User: The site on this FeoA family protein from Tepidibacter mixes greasy side chains and an exposed strand edge with several charged residues. How can a minibinder cover the nonpolar surface while satisfying the polar groups around it?

Target sequence: MQTTLKDLDIEKKCIVIGLLNDGISRRRMLDLGIVPGALIEGIRKSPLGEPKLYKIKGALIALRKEETVNILVKIVEK

Starting binder sequence: EGELEVIVIYDPEKGTFDVEINGEEVPNEITIRIFDGYIEFDIKLELNGEIHEETIYAIAPDEDDPDYPDYYADDVQIVILFLVEEILQ

A model of the two together, with the target as the first chain:
Amino acid sequence: MQTTLKDLDIEKKCIVIGLLNDGISRRRMLDLGIVPGALIEGIRKSPLGEPKLYKIKGALIALRKEETVNILVKIVEK
Amino acid sequence: EGELEVIVIYDPEKGTFDVEINGEEVPNEITIRIFDGYIEFDIKLELNGEIHEETIYAIAPDEDDPDYPDYYADDVQIVILFLVEEILQ
């Protein structure tokens, strides 16, 4: 199933397909390892909903909706 | 069974964090490193006489954004929540 990282539920995993942003915003994501083929796991959300904590290539990364709507993913079943 | 409450406040003038867990102040050492557009937080907490350490990365807010201390506090808060939940389980 193809969607954006914003829609990834806690404790679910996905694989990055691509980035929908450009410029500096895109470069920041690439520097954090958010690249096609990367495995991302949803770890937890904050009490007010944002930020959310993800595990990406073994690193813990906090992201907000303004970032996650630009990360195209394929949900991994199991 | 009780609800876990974590409160984090960042003091930008001192560069320090105040952390309370369920109303109790928690000794901490939290280091911020800023890279080209992203931030690394190294979080050390003393819980039950033991040091727990975790590293988290985040997208850097604009330093001219007057709310940036709240962004730092929120990034640290979610990792502390994760850390404490791992310990309690």

Reply: The starting binder uses a strand and a helix. On its fifth strand, Y57 makes backbone hydrogen bonds with target L60 and A62, flanked by I56 and I59. Its helix lays I78, L81 and F82 over the target's surface from I43 to L53, while D75 and E85 form salt bridges with target R64 and R44, respectively. All structures and binding outcomes here are computed by a prediction model, not measured. Each trial is compared with the reference, the best design up to that point.

User: What does Y38E + I59Y do to the binder?

Reply: Predicted affinity decreases. Y38, on the fourth strand, rests against target L32. Glutamate keeps that contact but brings a negative charge near target D31. At position 59, tyrosine retains isoleucine's contacts with target R28, L32 and E67, reaches M29 and hydrogen bonds to the backbone of S25. Charge repulsion may outweigh those additions, though the ring could also fit poorly.

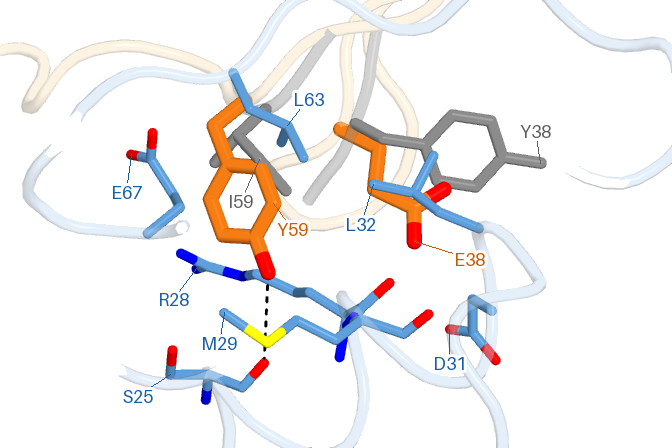
Y38E + I59Y near target S25, R28, D31 and L32, with old side chains gray, new ones orange and target residues blue. Only one of the repeated predictions is pictured each time, with dashes for its possible hydrogen bonds; the text counts only contacts that most of the models share.

User: And Y71F + D75G, in the helix?

Reply: This pair ranks far lower. F71 lies against target R64 without the backbone hydrogen bond seen with tyrosine. G75 gives up the salt bridge to R64 and only grazes target P51, which binder I78 also stops touching. New salt bridges elsewhere, from binder D36 to target R27 and binder D65 to R64, do not compensate. Glycine may both leave a gap and loosen the helix, but its effect is not isolated.

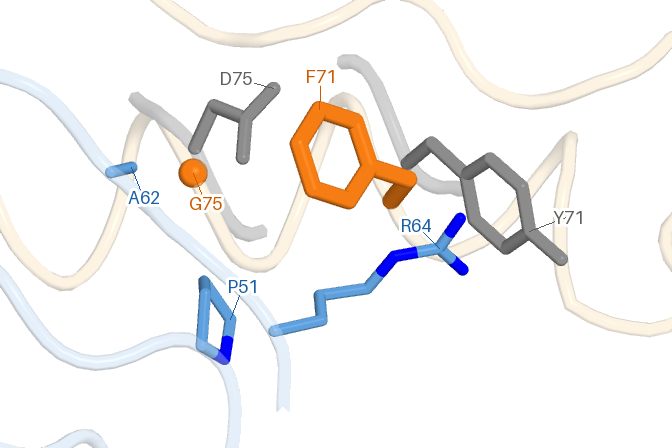
Y71F + D75G beside target P51, A62 and R64.

User: Further along the helix, what about L81T + E85D?

Reply: Predicted binding is greatly reduced. In the reference, L81 touches target R44 and P47, and E85 pairs with R44. The variant has no reliable placement on the target, so its contacts are unknown. Both replacements are shorter and less suited to a helix, which might contribute.

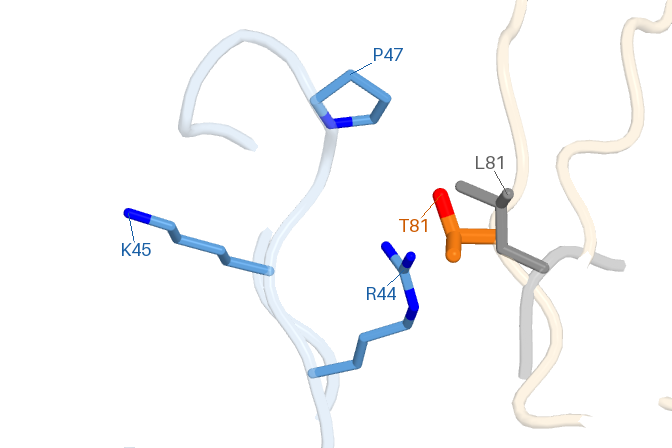
L81T near target R44, K45 and P47, with the variant laid onto the reference's pose.

User: How does I59A + I78F fare?

Reply: Predicted affinity is much lower, and again the binding arrangement is uncertain. Alanine removes most of the side chain that meets target R28, L32 and E67. Phenylalanine puts a rigid ring where I78 nestles among target K45, S46, P51, K52 and L53. A cavity at one position or crowding at the other could be responsible.

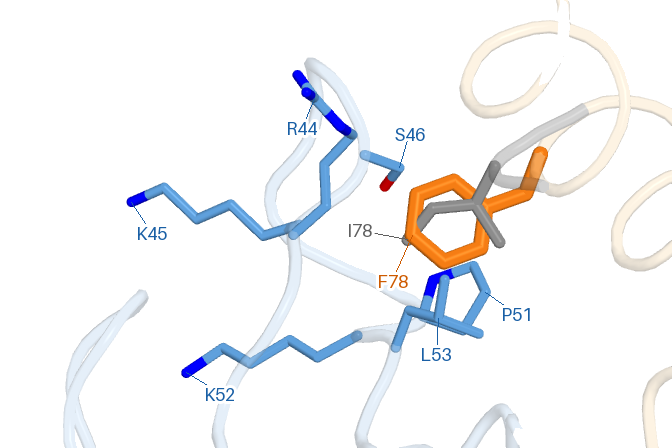
I78F among target R44, K45, S46, P51, K52 and L53.

User: What happens with F82Q + E85M?

Reply: Predicted binding is essentially unchanged. F82 covers target I43, L53 and L60. Glutamine keeps I43 and L53, loses L60 and adds a hydrogen bond to target R44, while M85 leans on R44 without a salt bridge. Binder V79 gains target L53, and L81 loses R44. Gains and losses may cancel, so neither the ring nor the charge appears indispensable. The reference is still the starting design.

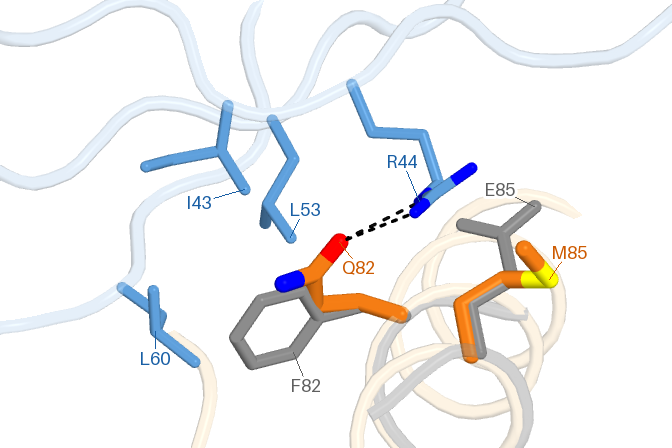
F82Q + E85M beside target I43, R44, L53 and L60.

User: What is the result of A58L + D74E?

Reply: The variant is predicted to bind far more weakly. On the fifth strand, A58 just brushes target A62, whereas leucine presses against it. In the helix, E74 loses aspartate's contact with target P51. The binder shifts: F82 meets target R44, K45 and S46, I78 leaves K45 and K52, and Y71 loses its hydrogen bond to R64. Leucine may wedge the partners apart, although D74E could contribute.

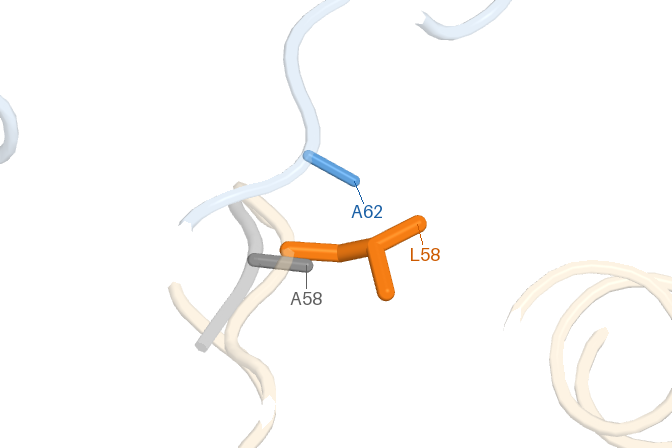
A58L next to target A62.

User: What about I59M alone?

Reply: It ranks about level with the reference. Methionine keeps the contacts with target R28 and E67 but loses L32. A flexible nonpolar chain seems an adequate substitute in this setting, and the mutation is not kept.

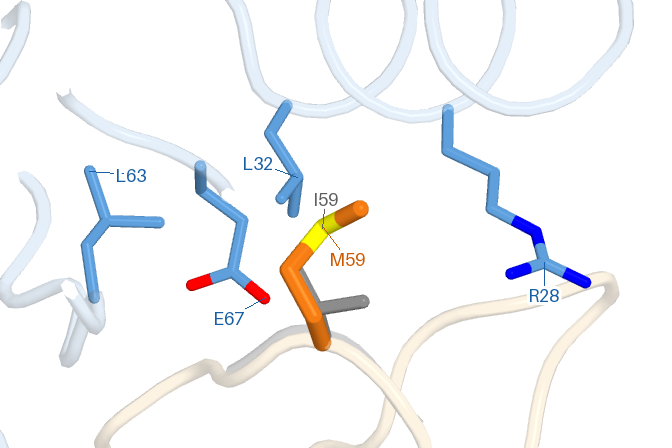
I59M near target R28, L32, L63 and E67.

User: What does Y38L + D75Y do?

Reply: Predicted affinity increases, and this becomes the reference. L38 keeps tyrosine's contact with target L32 and adds R28. Y75 trades the salt bridge with target R64 for a hydrogen bond, and its ring settles against P51 and A62. Binder Y57 and A58 now pack against target I61 and A62, respectively, although Y71 loses its hydrogen bond and I78 loses P51. Tyrosine plausibly suits a spot where nonpolar surface adjoins an arginine, but the credit belongs to the pair.

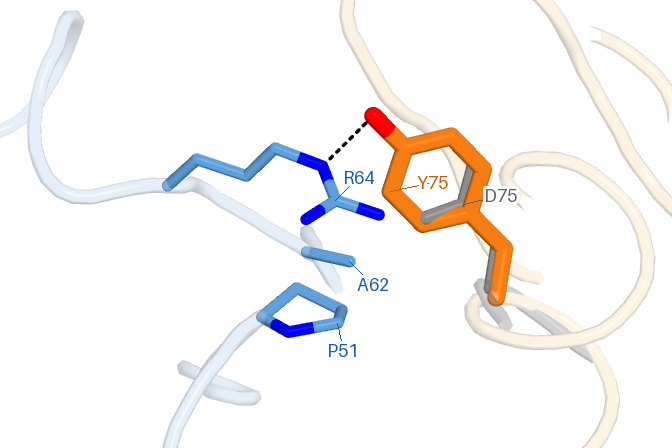
D75Y beside target P51, A62 and R64.

User: And I59M on this new reference?

Reply: Here predicted affinity is lower. I59 touches target L32 and E67, while methionine exchanges L32 for M29, and binder Y57 loses target I61. The same mutation also loses L32 in the starting design without a clear cost, so that loss alone is no explanation. Its effect seems to depend on the surrounding packing.

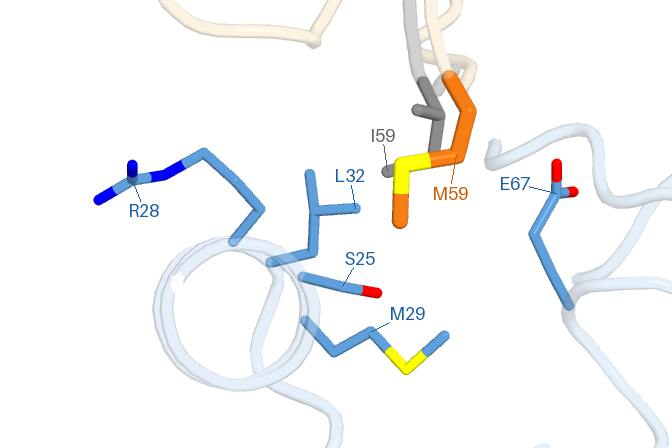
I59M among target S25, R28, M29, L32 and E67.

User: What does E63P do in the binder's loop?

Reply: There is no appreciable change in predicted binding. Neither glutamate nor proline makes lasting contact with the target, and the loop apparently accommodates the stiffer residue.

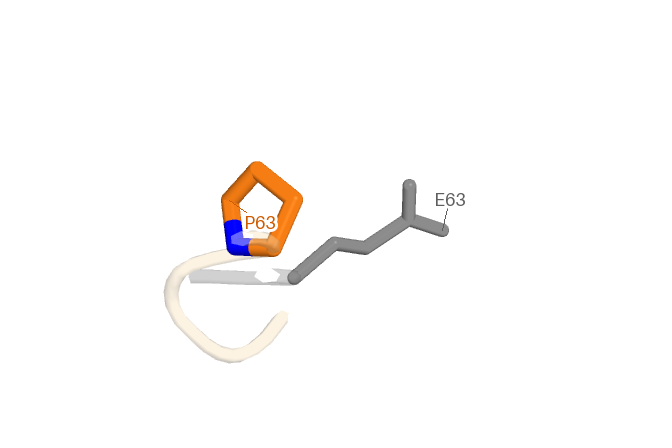
E63P, with no target residue close enough to be drawn.

User: How about larger rings, with Y57W + Y75W?

Reply: Predicted affinity stays about the same. W57 keeps the backbone hydrogen bonds to target L60 and A62, while its side chain trades I61 for L32. W75 still covers target P51 but loses A62 and the hydrogen bond to R64, and binder A58 also loses A62. That hydrogen bond therefore looks dispensable, at least in this pair.

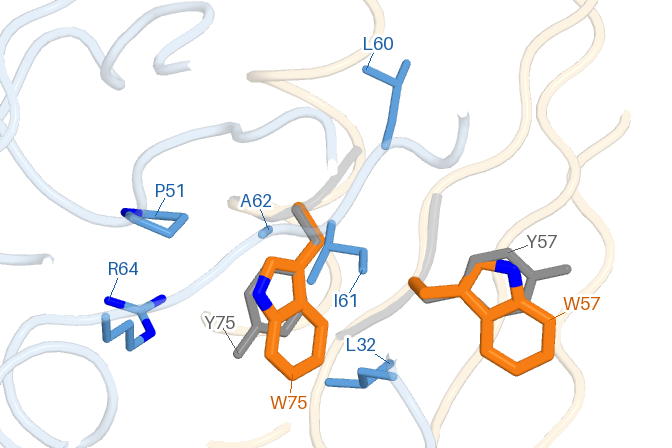
Y57W + Y75W near target L32, P51, L60, I61, A62 and R64.

User: And Y57I + L81I?

Reply: The ranking hardly moves. I57 preserves the backbone bonds and the contact with target I61, and adds L32. I81 keeps target P47 but leaves R44, which gains a contact with binder F82 and a salt bridge with binder E86. Binder I59 moves from target L32 to M29. Neighbors seem able to make up for small changes in shape.

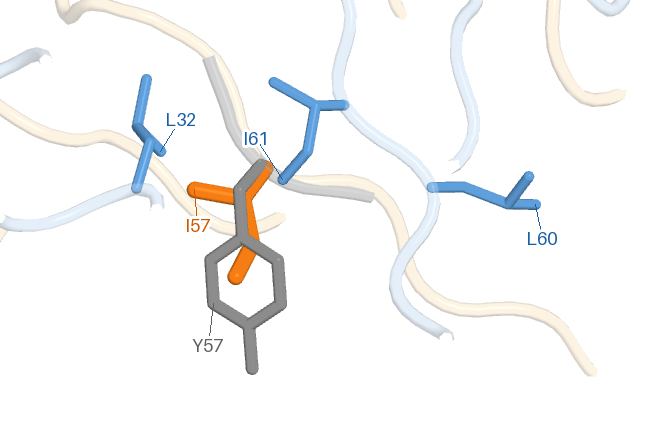
Y57I beside target L32, L60 and I61.

User: What comes of A60Y, just past the binder's fifth strand?

Reply: Predicted binding is reduced. Alanine has no persistent target contact, and tyrosine only skims target R28. Binder A58 loses target A62, while I59 gains L63 and I78 regains P51. The ring may disturb the adjoining strand, but the contacts give no clear explanation.

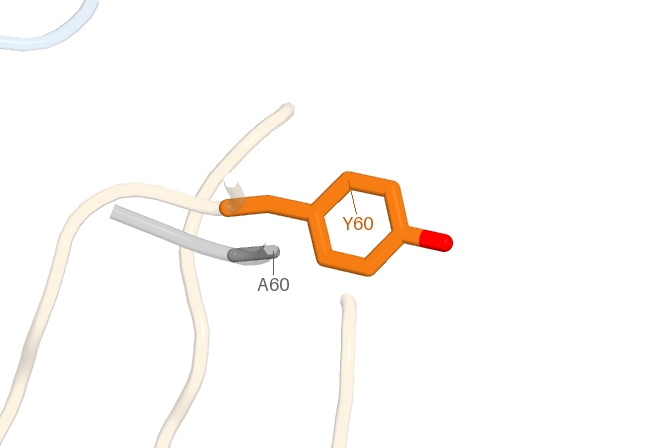
A60Y, with no target residue near enough to be shown.

User: What about adding charges with Y57K + Y71D?

Reply: Predicted affinity is about equal to the reference's. K57 keeps the backbone bonds and lies against target L32 and I61, presumably using the hydrocarbon part of its chain. D71 replaces tyrosine's packing on target R64 with a salt bridge, while binder D36 comes near the like charge of target D31. Tyrosine, tryptophan, isoleucine and lysine all support the same strand pairing, which suggests that position 57 contributes mainly through its backbone.

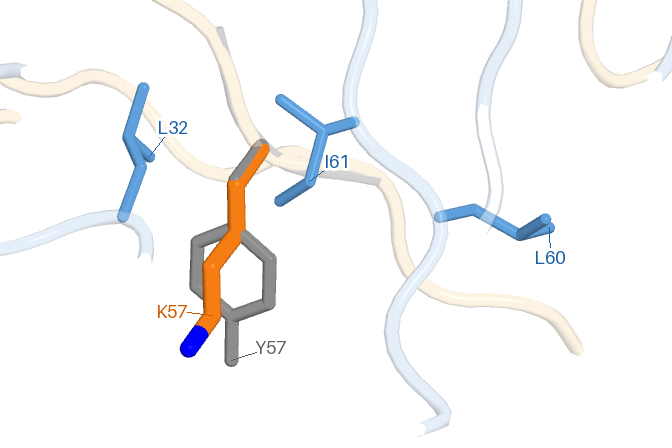
Y57K beside target L32, L60 and I61.

User: How does A58M compare?

Reply: It ranks lower. Alanine sits against target A62, but the longer methionine makes only glancing contact. Binder D74 loses target P51, while Y57, I59 and Y75 gain packing on L32, L63 and R64, respectively. Together with the leucine trial, this suggests that position 58 has little room for a larger side chain.

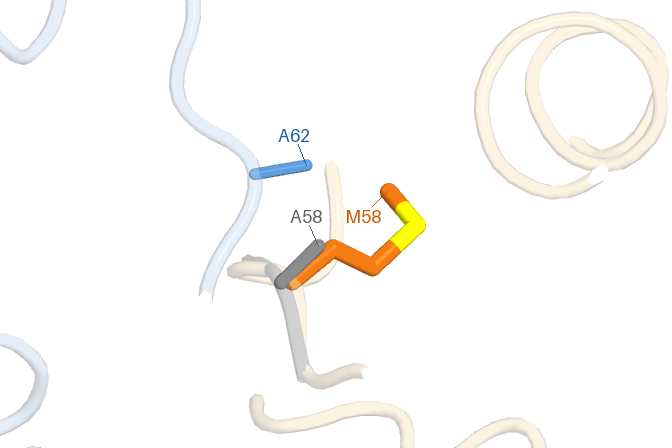
A58M next to target A62.

User: What does I56V do?

Reply: The variant is predicted to bind more tightly and becomes the reference. I56 contacts target L53 and A62, whereas valine, one carbon smaller, contacts L60 and I61. Valine keeps the branched shape that suits a strand, and its smaller size may let the paired strands sit together more comfortably.

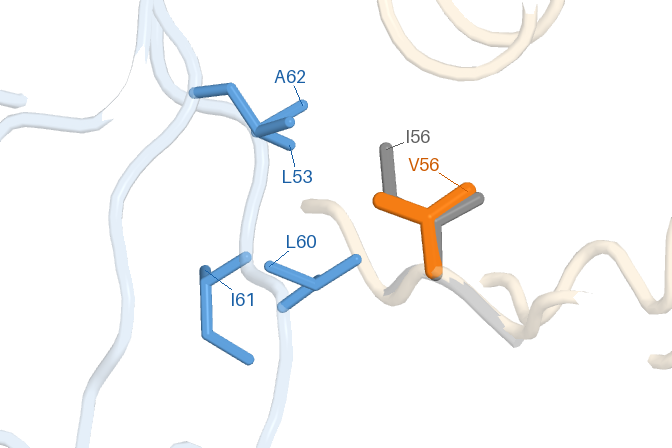
I56V among target L53, L60, I61 and A62.

User: Which design is best overall?

Reply: The one carrying Y38L + I56V + D75Y. Its predicted affinity is far higher than the starting design's, and its interface is modelled with confidence.

Final binder sequence: EGELEVIVIYDPEKGTFDVEINGEEVPNEITIRIFDGLIEFDIKLELNGEIHEETVYAIAPDEDDPDYPDYYADYVQIVILFLVEEILQ

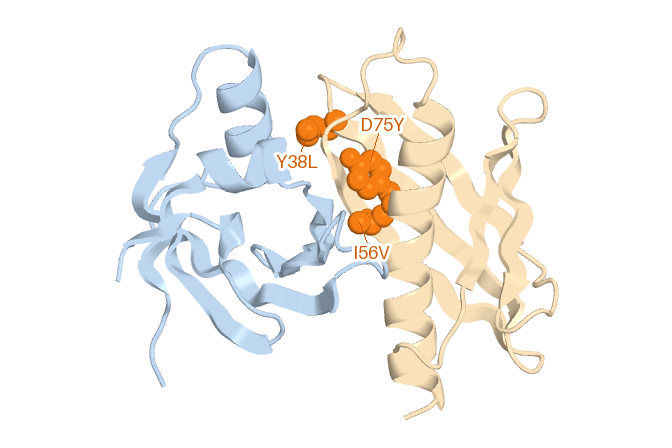
The whole final complex, with the target pale blue, the binder pale orange and side chains that differ from the start as orange spheres.

User: So what does this target want from a binder?

Reply: The predictions favor a strand paired with target L60 and A62 through the backbone of binder position 57, where varied side chains fit. Its neighbors are more selective: valine at 56, alanine at 58 and isoleucine at 59. Leucine at 38, against target R28 and L32, is favored in combination with tyrosine at 75, which covers P51 and A62 beside R64.

Along the helix, the favored design keeps isoleucine at 78 against target K45 and P51 to L53, a branched nonpolar residue at 81 against P47, and phenylalanine at 82 over I43, L53 and L60. Individual salt bridges to target R44 and R64 appear replaceable when other contacts take over.

The predictions disfavor bulk at binder positions 58 and 60. On the less certain evidence of paired mutations, they also argue against a negative charge near target D31, glycine at 75, alanine or tyrosine at 59, a ring at 78, and short polar residues at both 81 and 85.